# A minibinder against molybdenum cofactor guanylyltransferase

The starting design was a helical minibinder of 88 residues, modelled against molybdenum cofactor guanylyltransferase from Bacillaceae.

Target sequence: MKIIGIVLAGGMSRRFGRPKAFVVYKEKYFYEWAKEVLRSNTDELVIVSHPDLKKEFERNGEEHIEEDAAPFQGKGPLAGIYTVMKAYEGEWYGVLPCDTPKMTPLIIKKMKDFITEDVEAVVPIINGKYQPLIAMYHKRTESIIGERLAEGDYRVSSLLDRCRVRWVTEKELEVDGEEFENINDETAFQSLLDDGER

Starting design: SEKLKRYERALADYEEQTRILKELLDLIENGTDEEKQEFYKRYPSYGYYYGPSSGYSSSELASEIRKLLPYYERDYERLKKAYEEAKQ

The two are predicted to dock like this:
Amino acid sequence: MKIIGIVLAGGMSRRFGRPKAFVVYKEKYFYEWAKEVLRSNTDELVIVSHPDLKKEFERNGEEHIEEDAAPFQGKGPLAGIYTVMKAYEGEWYGVLPCDTPKMTPLIIKKMKDFITEDVEAVVPIINGKYQPLIAMYHKRTESIIGERLAEGDYRVSSLLDRCRVRWVTEKELEVDGEEFENINDETAFQSLLDDGER
Amino acid sequence: SEKLKRYERALADYEEQTRILKELLDLIENGTDEEKQEFYKRYPSYGYYYGPSSGYSSSELASEIRKLLPYYERDYERLKKAYEEAKQ
Repeated sequence: MKIIGIVLAGGMSRRFGRPKAFVVYKEKYFYEWAKEVLRSNTDELVIVSHPDLKKEFERNGEEHIEEDAAPFQGKGPLAGIYTVMKAYEGEWYGVLPCDTPKMTPLIIKKMKDFITEDVEAVVPIINGKYQPLIAMYHKRTESIIGERLAEGDYRVSSLLDRCRVRWVTEKELEVDGEEFENINDETAFQSLLDDGER
Repeated sequence: SEKLKRYERALADYEEQTRILKELLDLIENGTDEEKQEFYKRYPSYGYYYGPSSGYSSSELASEIRKLLPYYERDYERLKKAYEEAKQ
């Protein structure tokens, strides 16, 4: 089973005041932590970048960088996933955003245990909240994603309604769920740094 | 080692980001519109967050940058401490 890892690193949300991908946590960028989380569970890694960030990734020695395919540039994470599926041959695609720096390789490994022949996606539900951007997608979902994008529906829920999903709880993953915390603003980041001082 | 090289890169990155933010703050307070435009061409992401499209006035931008600089300085000092510990 060939698995392509997708680091969603194109976010330019103003809430943080800088690109999350290049926030330094300990000795690494957020995107580098995301790469490490996916690395042991995937055969190849691809970074989905905003156009304005691509040169910075290249400066850091990154070689597998994709931008959203035209005409879907800037249309959200579904466009980024689709672009990687089109460009990189794999059976499954493991997706991780760069704004969950507490995520662990073990959780990705446990998610792989829920892959069966009769599912097309493995998606956590953590404390009642869907996690479609920390998820596994089968290559067969590519055509579904392409149809949704072509119809102007960029919501990941639109994809999930149309494929066979294995929903995985925090209990099944044997976690409390803090690993799924998004770092969306400076206050959350400062709390992360304060906790790391222990 | 590779870990020490990463710390050195991270420290240099904080220094560079701090320097760029201080340059922008000076341009907001003392620069011409043309100097600010040239700055945003050189640093496109700073133009996105702090340029005309941000929706901030000049005084609001200066205030936001002044709030960020102490966090950058504190985060740099945390990182420097961790780097010195890793060297031992």

The binder's helix 1 lay along the target's V24 to Y29, and tyrosines from helix 3 met the target loop from M12 to P19. Helix 4 reached the target's R18 and the stretch from E186 to E197. All structures and binding outcomes here were computed, not measured.

## The outer helices and the central tyrosines

Round 1 swapped the binder's D to N at position 75 and R to E at position 78, and the predicted outcome was a loss of binding. Both original residues had hydrogen-bonded to the target's Q190, and R78 had formed salt bridges with its D194 and E197. A glutamate there may have been repelled, but the variant could not be placed reliably.

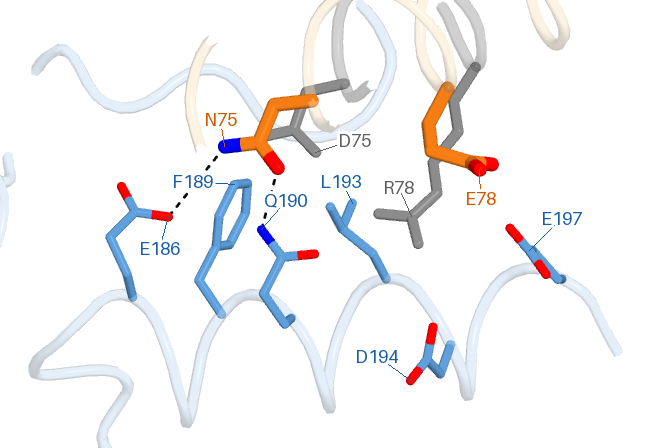
D to N at position 75 and R to E at position 78 near the target's Q190, D194 and E197, with old side chains gray, new ones orange and target residues blue. Only one of the repeated predictions is pictured each time, with dashes for its possible hydrogen bonds; some don't hold up in repeat predictions, and the text doesn't count them.

With K to A at position 3 and A to G at position 10 in round 2, the binder's modelled hold loosened. Its K3 had rested on the target's E27, while its A10 only grazed V24 and E27. The new pose was uncertain, though glycine could have weakened the helix.

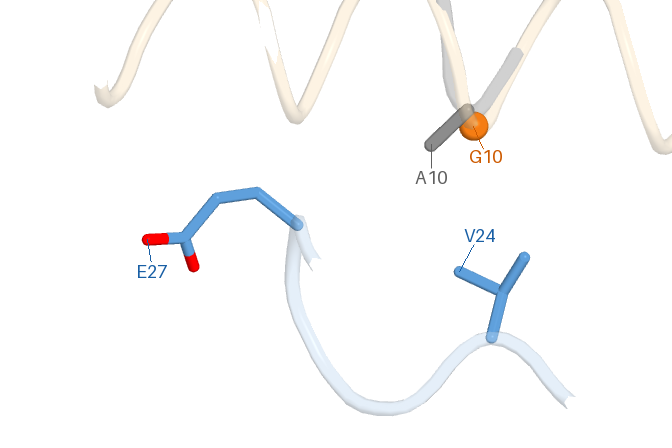
A to G at position 10, overlaid on the earlier pose, beside the target's V24 and E27.

Round 3's variant, Y to W at position 48 and Y to Q at position 49, was a worse predicted binder than the running best. The tryptophan reached the target's H50, D52 and L53 but gave up the tyrosine's hydrogen bonds to M12 and R14. The glutamine bonded to the target backbone at S13 and R14 instead of R18. The new contacts apparently did not repay the old.

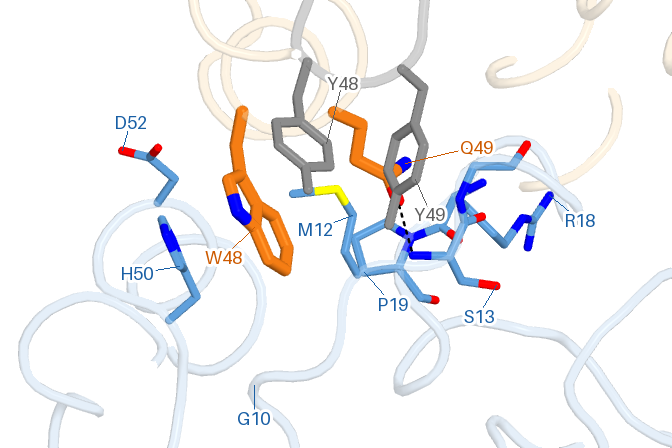
Y to W at position 48 and Y to Q at position 49 among the target's M12, R14, R18 and H50.

Round 4 tried R to L at position 6 and A to G at position 10, and computed affinity fell sharply. The binder's R6 had lain against the target's E27 and K28. Leucine removed a like charge near K28, but no dependable pose emerged, and neither swap could be blamed alone.

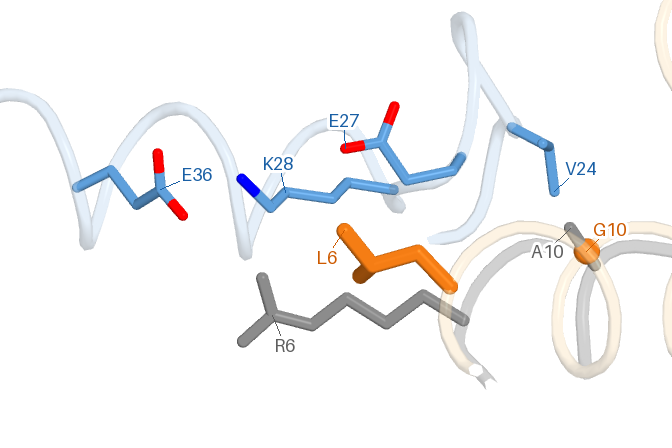
R to L at position 6 and A to G at position 10, overlaid on the earlier pose, near the target's V24, E27 and K28.

In round 5, K to N at position 3 and L to A at position 79 brought a predicted loss of binding. The original side chains had touched the target's E27 and K26, respectively. Shorter ones may have fallen out of reach, although the pose was too doubtful to tell.

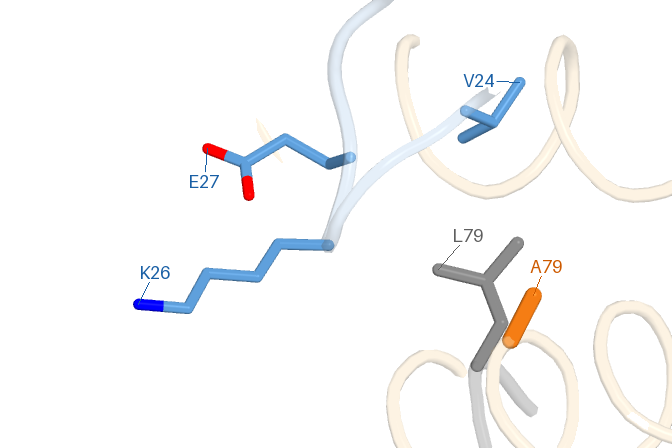
L to A at position 79 near the target's V24, K26 and E27.

With Y to N at position 72 in round 6, the modelled hold loosened greatly, and the binder had no trustworthy placement. The tyrosine had pressed against the target's R18 and hydrogen-bonded to it. This design seemed to depend on that pairing.

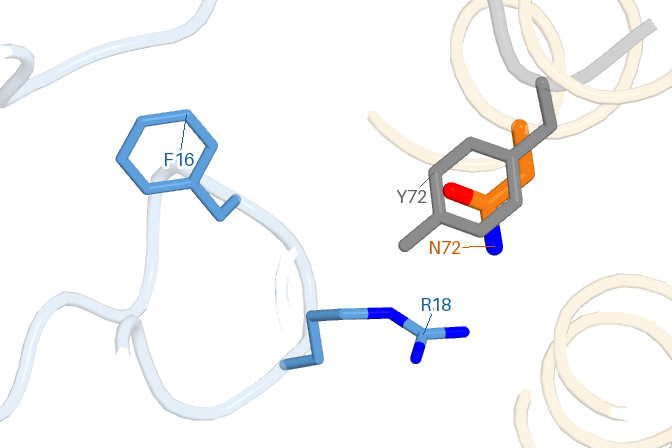
Y to N at position 72 beside the target's F16 and R18.

Round 7's variant, Y to T at position 48, was predicted to bind worse than the running best. Its pose was unresolved. Threonine retained a hydroxyl but probably lacked the reach that had let tyrosine cover the target's M12 and R14.

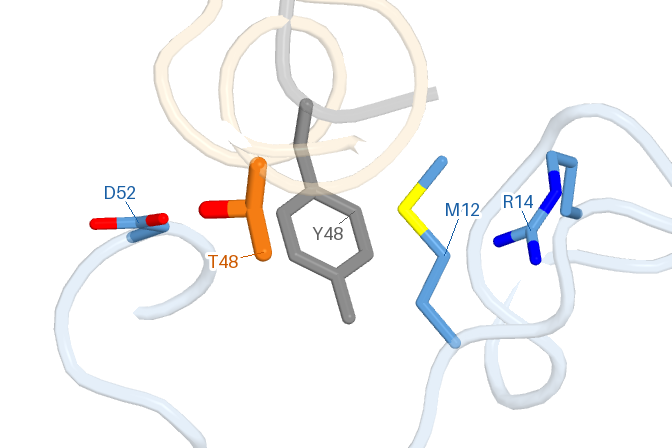
Y to T at position 48 near the target's M12, R14 and D52.

Round 8 made two conservative swaps, K to R at position 3 and L to I at position 79, and predicted affinity was essentially unchanged. Arginine kept the contact with the target's E27, while isoleucine met V24 in place of K26. Preserving charge and hydrophobic bulk seemed tolerable, but the swaps were not kept.

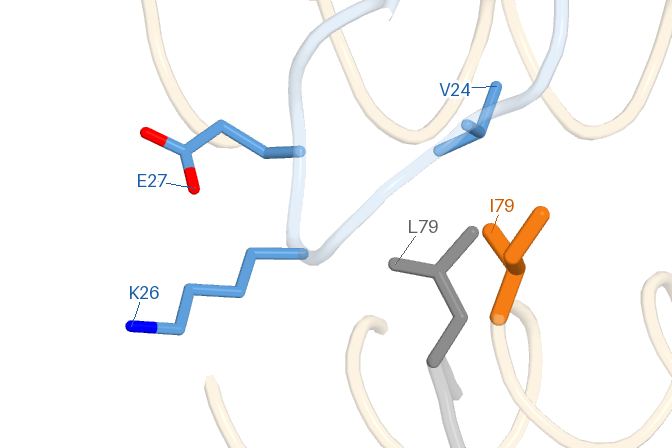
L to I at position 79 beside the target's V24, K26 and E27.

The computed outcome of round 9, Y to G at position 48 and A to S at position 62, was a loss of binding, with no clear pose. The binder's A62 had made no lasting target contact. Suspicion therefore fell on losing the ring against the target's M12 and R14, as with threonine. The starting design remained the running best.

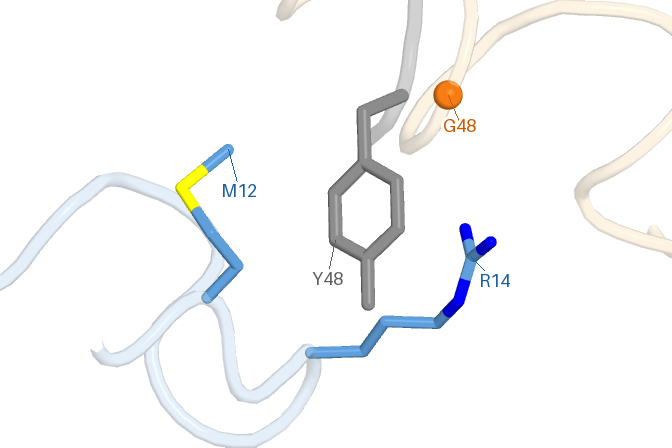
Y to G at position 48, overlaid on the earlier pose, beside the target's M12 and R14.

## The faces of helices 4 and 1

With L to I at position 68 and Y to F at position 71 in round 10, the modelled hold tightened. Isoleucine settled against the target's E186, which leucine had only brushed, and phenylalanine kept the ring contact with that residue. Nonpolar groups can lie along a glutamate's carbon stem, so a closer fit may have helped. Both swaps entered the running best.

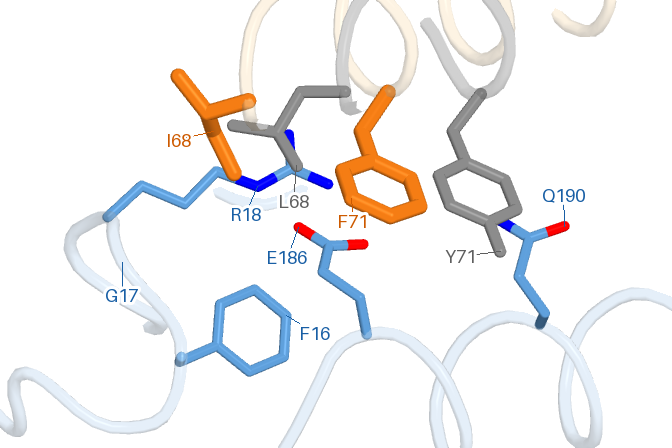
L to I at position 68 and Y to F at position 71 near the target's R18, E186 and Q190.

Round 11's variant, A to F at position 10 and Q to Y at position 17, was a better predicted binder than the running best, and replaced it. Alanine had touched only the target's V24, whereas phenylalanine spread across V24, E27 and Y29. Tyrosine lay on the target's R18 and P19, where glutamine had made no stable contact. The rings plausibly filled unused space, but the pose also shifted, and their contributions could not be separated.

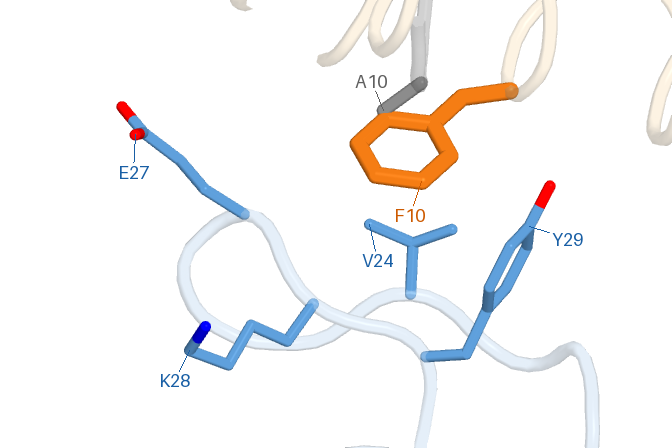
A to F at position 10 among the target's V24, E27 and Y29.

Round 12 combined Y to Q at position 17 with F to Y at position 71, and computed affinity dropped. Position 17 lost the target's R18 and P19, while position 71 kept E186 but lost Q190, which it had by then picked up. The pose moved again. At least one of the two displaced residues evidently mattered.

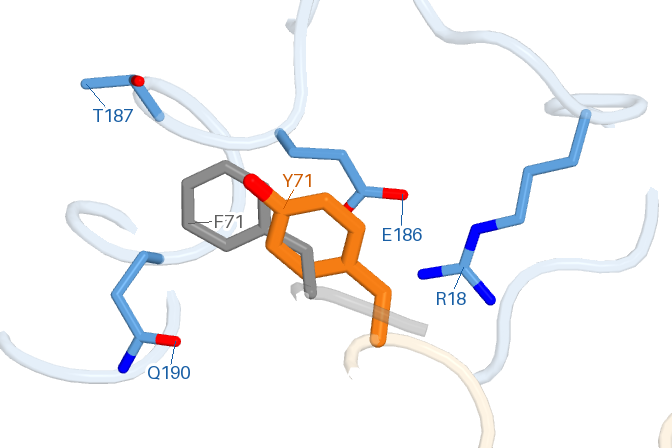
F to Y at position 71 near the target's E186, T187 and Q190.

In round 13, R to Y at position 6 gave a predicted loss of binding. In the running best, the arginine formed a salt bridge with the target's E32. Tyrosine touched and hydrogen-bonded to E32, but a neutral ring was probably a poor substitute for the charge.

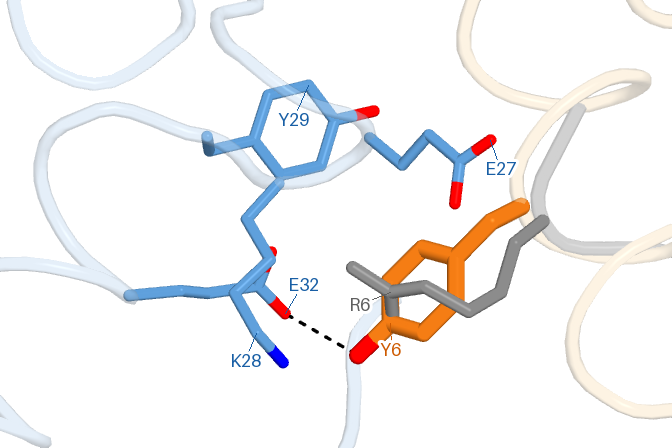
R to Y at position 6 near the target's E27, Y29 and E32.

## Helix 3 and the charged contacts around it

With S to L at position 45 in round 14, the modelled hold tightened. Serine's side chain had hydrogen-bonded to the target's H50 and D52. Leucine instead nestled against H50 and L53, keeping the backbone hydrogen bond to D52. Covering nonpolar surface was apparently worth more than the polar bonds, and this variant became the running best.

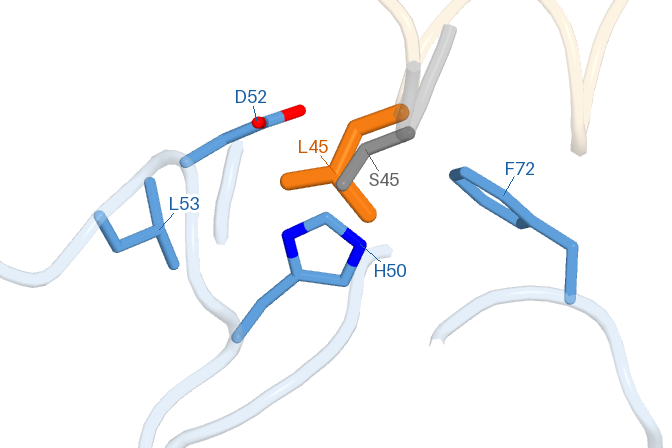
S to L at position 45 beside the target's H50, D52 and L53.

Round 15's variant, R to W at position 6, was expected to bind worse than the running best. Tryptophan leaned on the target's Y29 and N60 but forfeited the salt bridge to E32 and a hydrogen bond to the E27 backbone. As with tyrosine, bulk did not seem to replace charge.

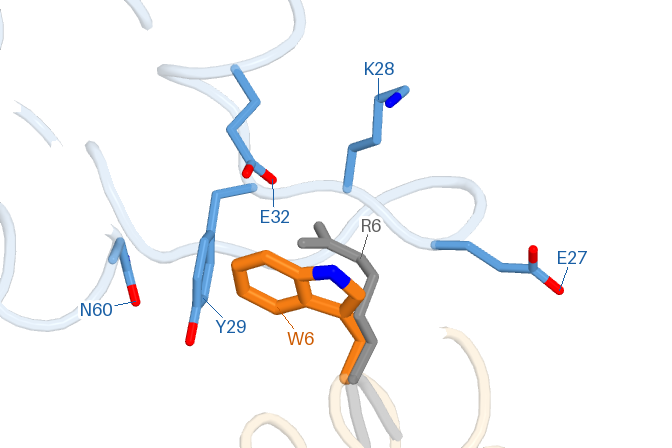
R to W at position 6 near the target's E27, Y29, E32 and N60.

Round 16 paired Y to N at position 72 with D to Q at position 75, and predicted affinity barely moved. Asparagine lost the tyrosine's hydrogen bonds to the target's F16, G17 and R18. Glutamine lost a salt bridge to the target's R18, but touched F189 and removed a negative charge near E186. That relief, or the swaps kept since round 6, may have cushioned the missing tyrosine, though the contacts left this unsettled. The pair was not adopted.

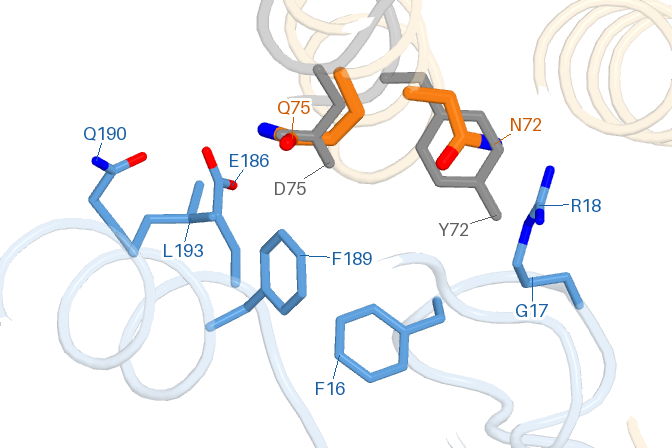
Y to N at position 72 and D to Q at position 75 near the target's F16, R18, E186 and F189.

The outcome of round 17, L to I at position 45 and Y to K at position 72, was a predicted loss of binding. Isoleucine kept leucine's contacts and added the target's M12. Lysine formed a salt bridge with the target's E186 but lost the hydrogen bonds to G17 and R18, and the binder's D75 lost its bridge to R18. A positive charge beside R18 may have been unfavorable, though neither swap was tested alone.

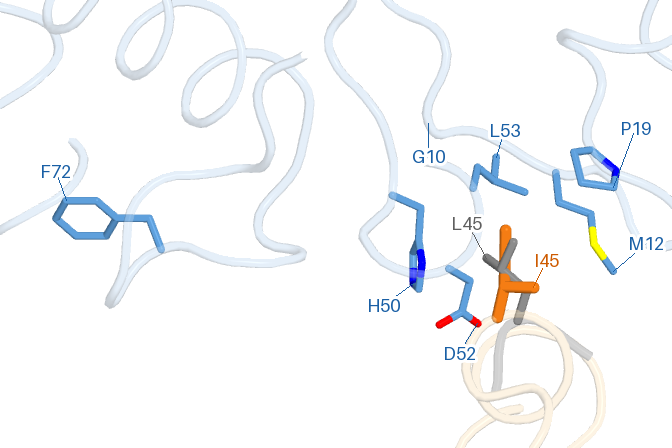
L to I at position 45 among the target's M12, H50, D52 and L53.

## The whole interface

The best design came from round 14 and carried F10, Y17, L45, I68 and F71. It was predicted to bind far better than the start, with a confidently modelled interface.

Final design: SEKLKRYERFLADYEEYTRILKELLDLIENGTDEEKQEFYKRYPLYGYYYGPSSGYSSSELASEIRKILPFYERDYERLKKAYEEAKQ

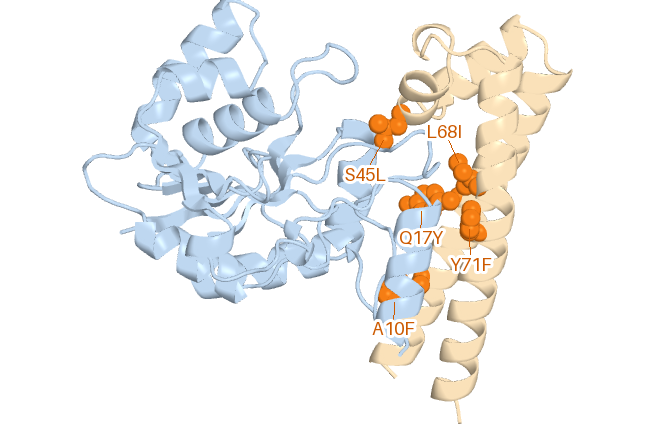
The final complex, with the target pale blue, the binder pale orange and side chains that differ from the start as orange spheres.

The predictions favored aromatic rings at binder position 10, against the target's V24 and Y29, and position 17, against its R18 and P19. They favored nonpolar I68 and F71 along the target's E186. Each pair was supported only jointly, whereas binder L45, against the target's H50 and L53, helped as a single swap.

They also favored keeping the binder's R6 opposite the target's E32, and its tyrosines along the M12 to P19 loop, although Y48 no longer made steady contact in the final pose. Binder Y72 suited the target's R18, but its importance depended on the surrounding residues. The predictions argued against aromatic replacements at binder position 6 and, less firmly because other swaps accompanied them, against glycine at 10, lysine at 72 and a negative charge at 78.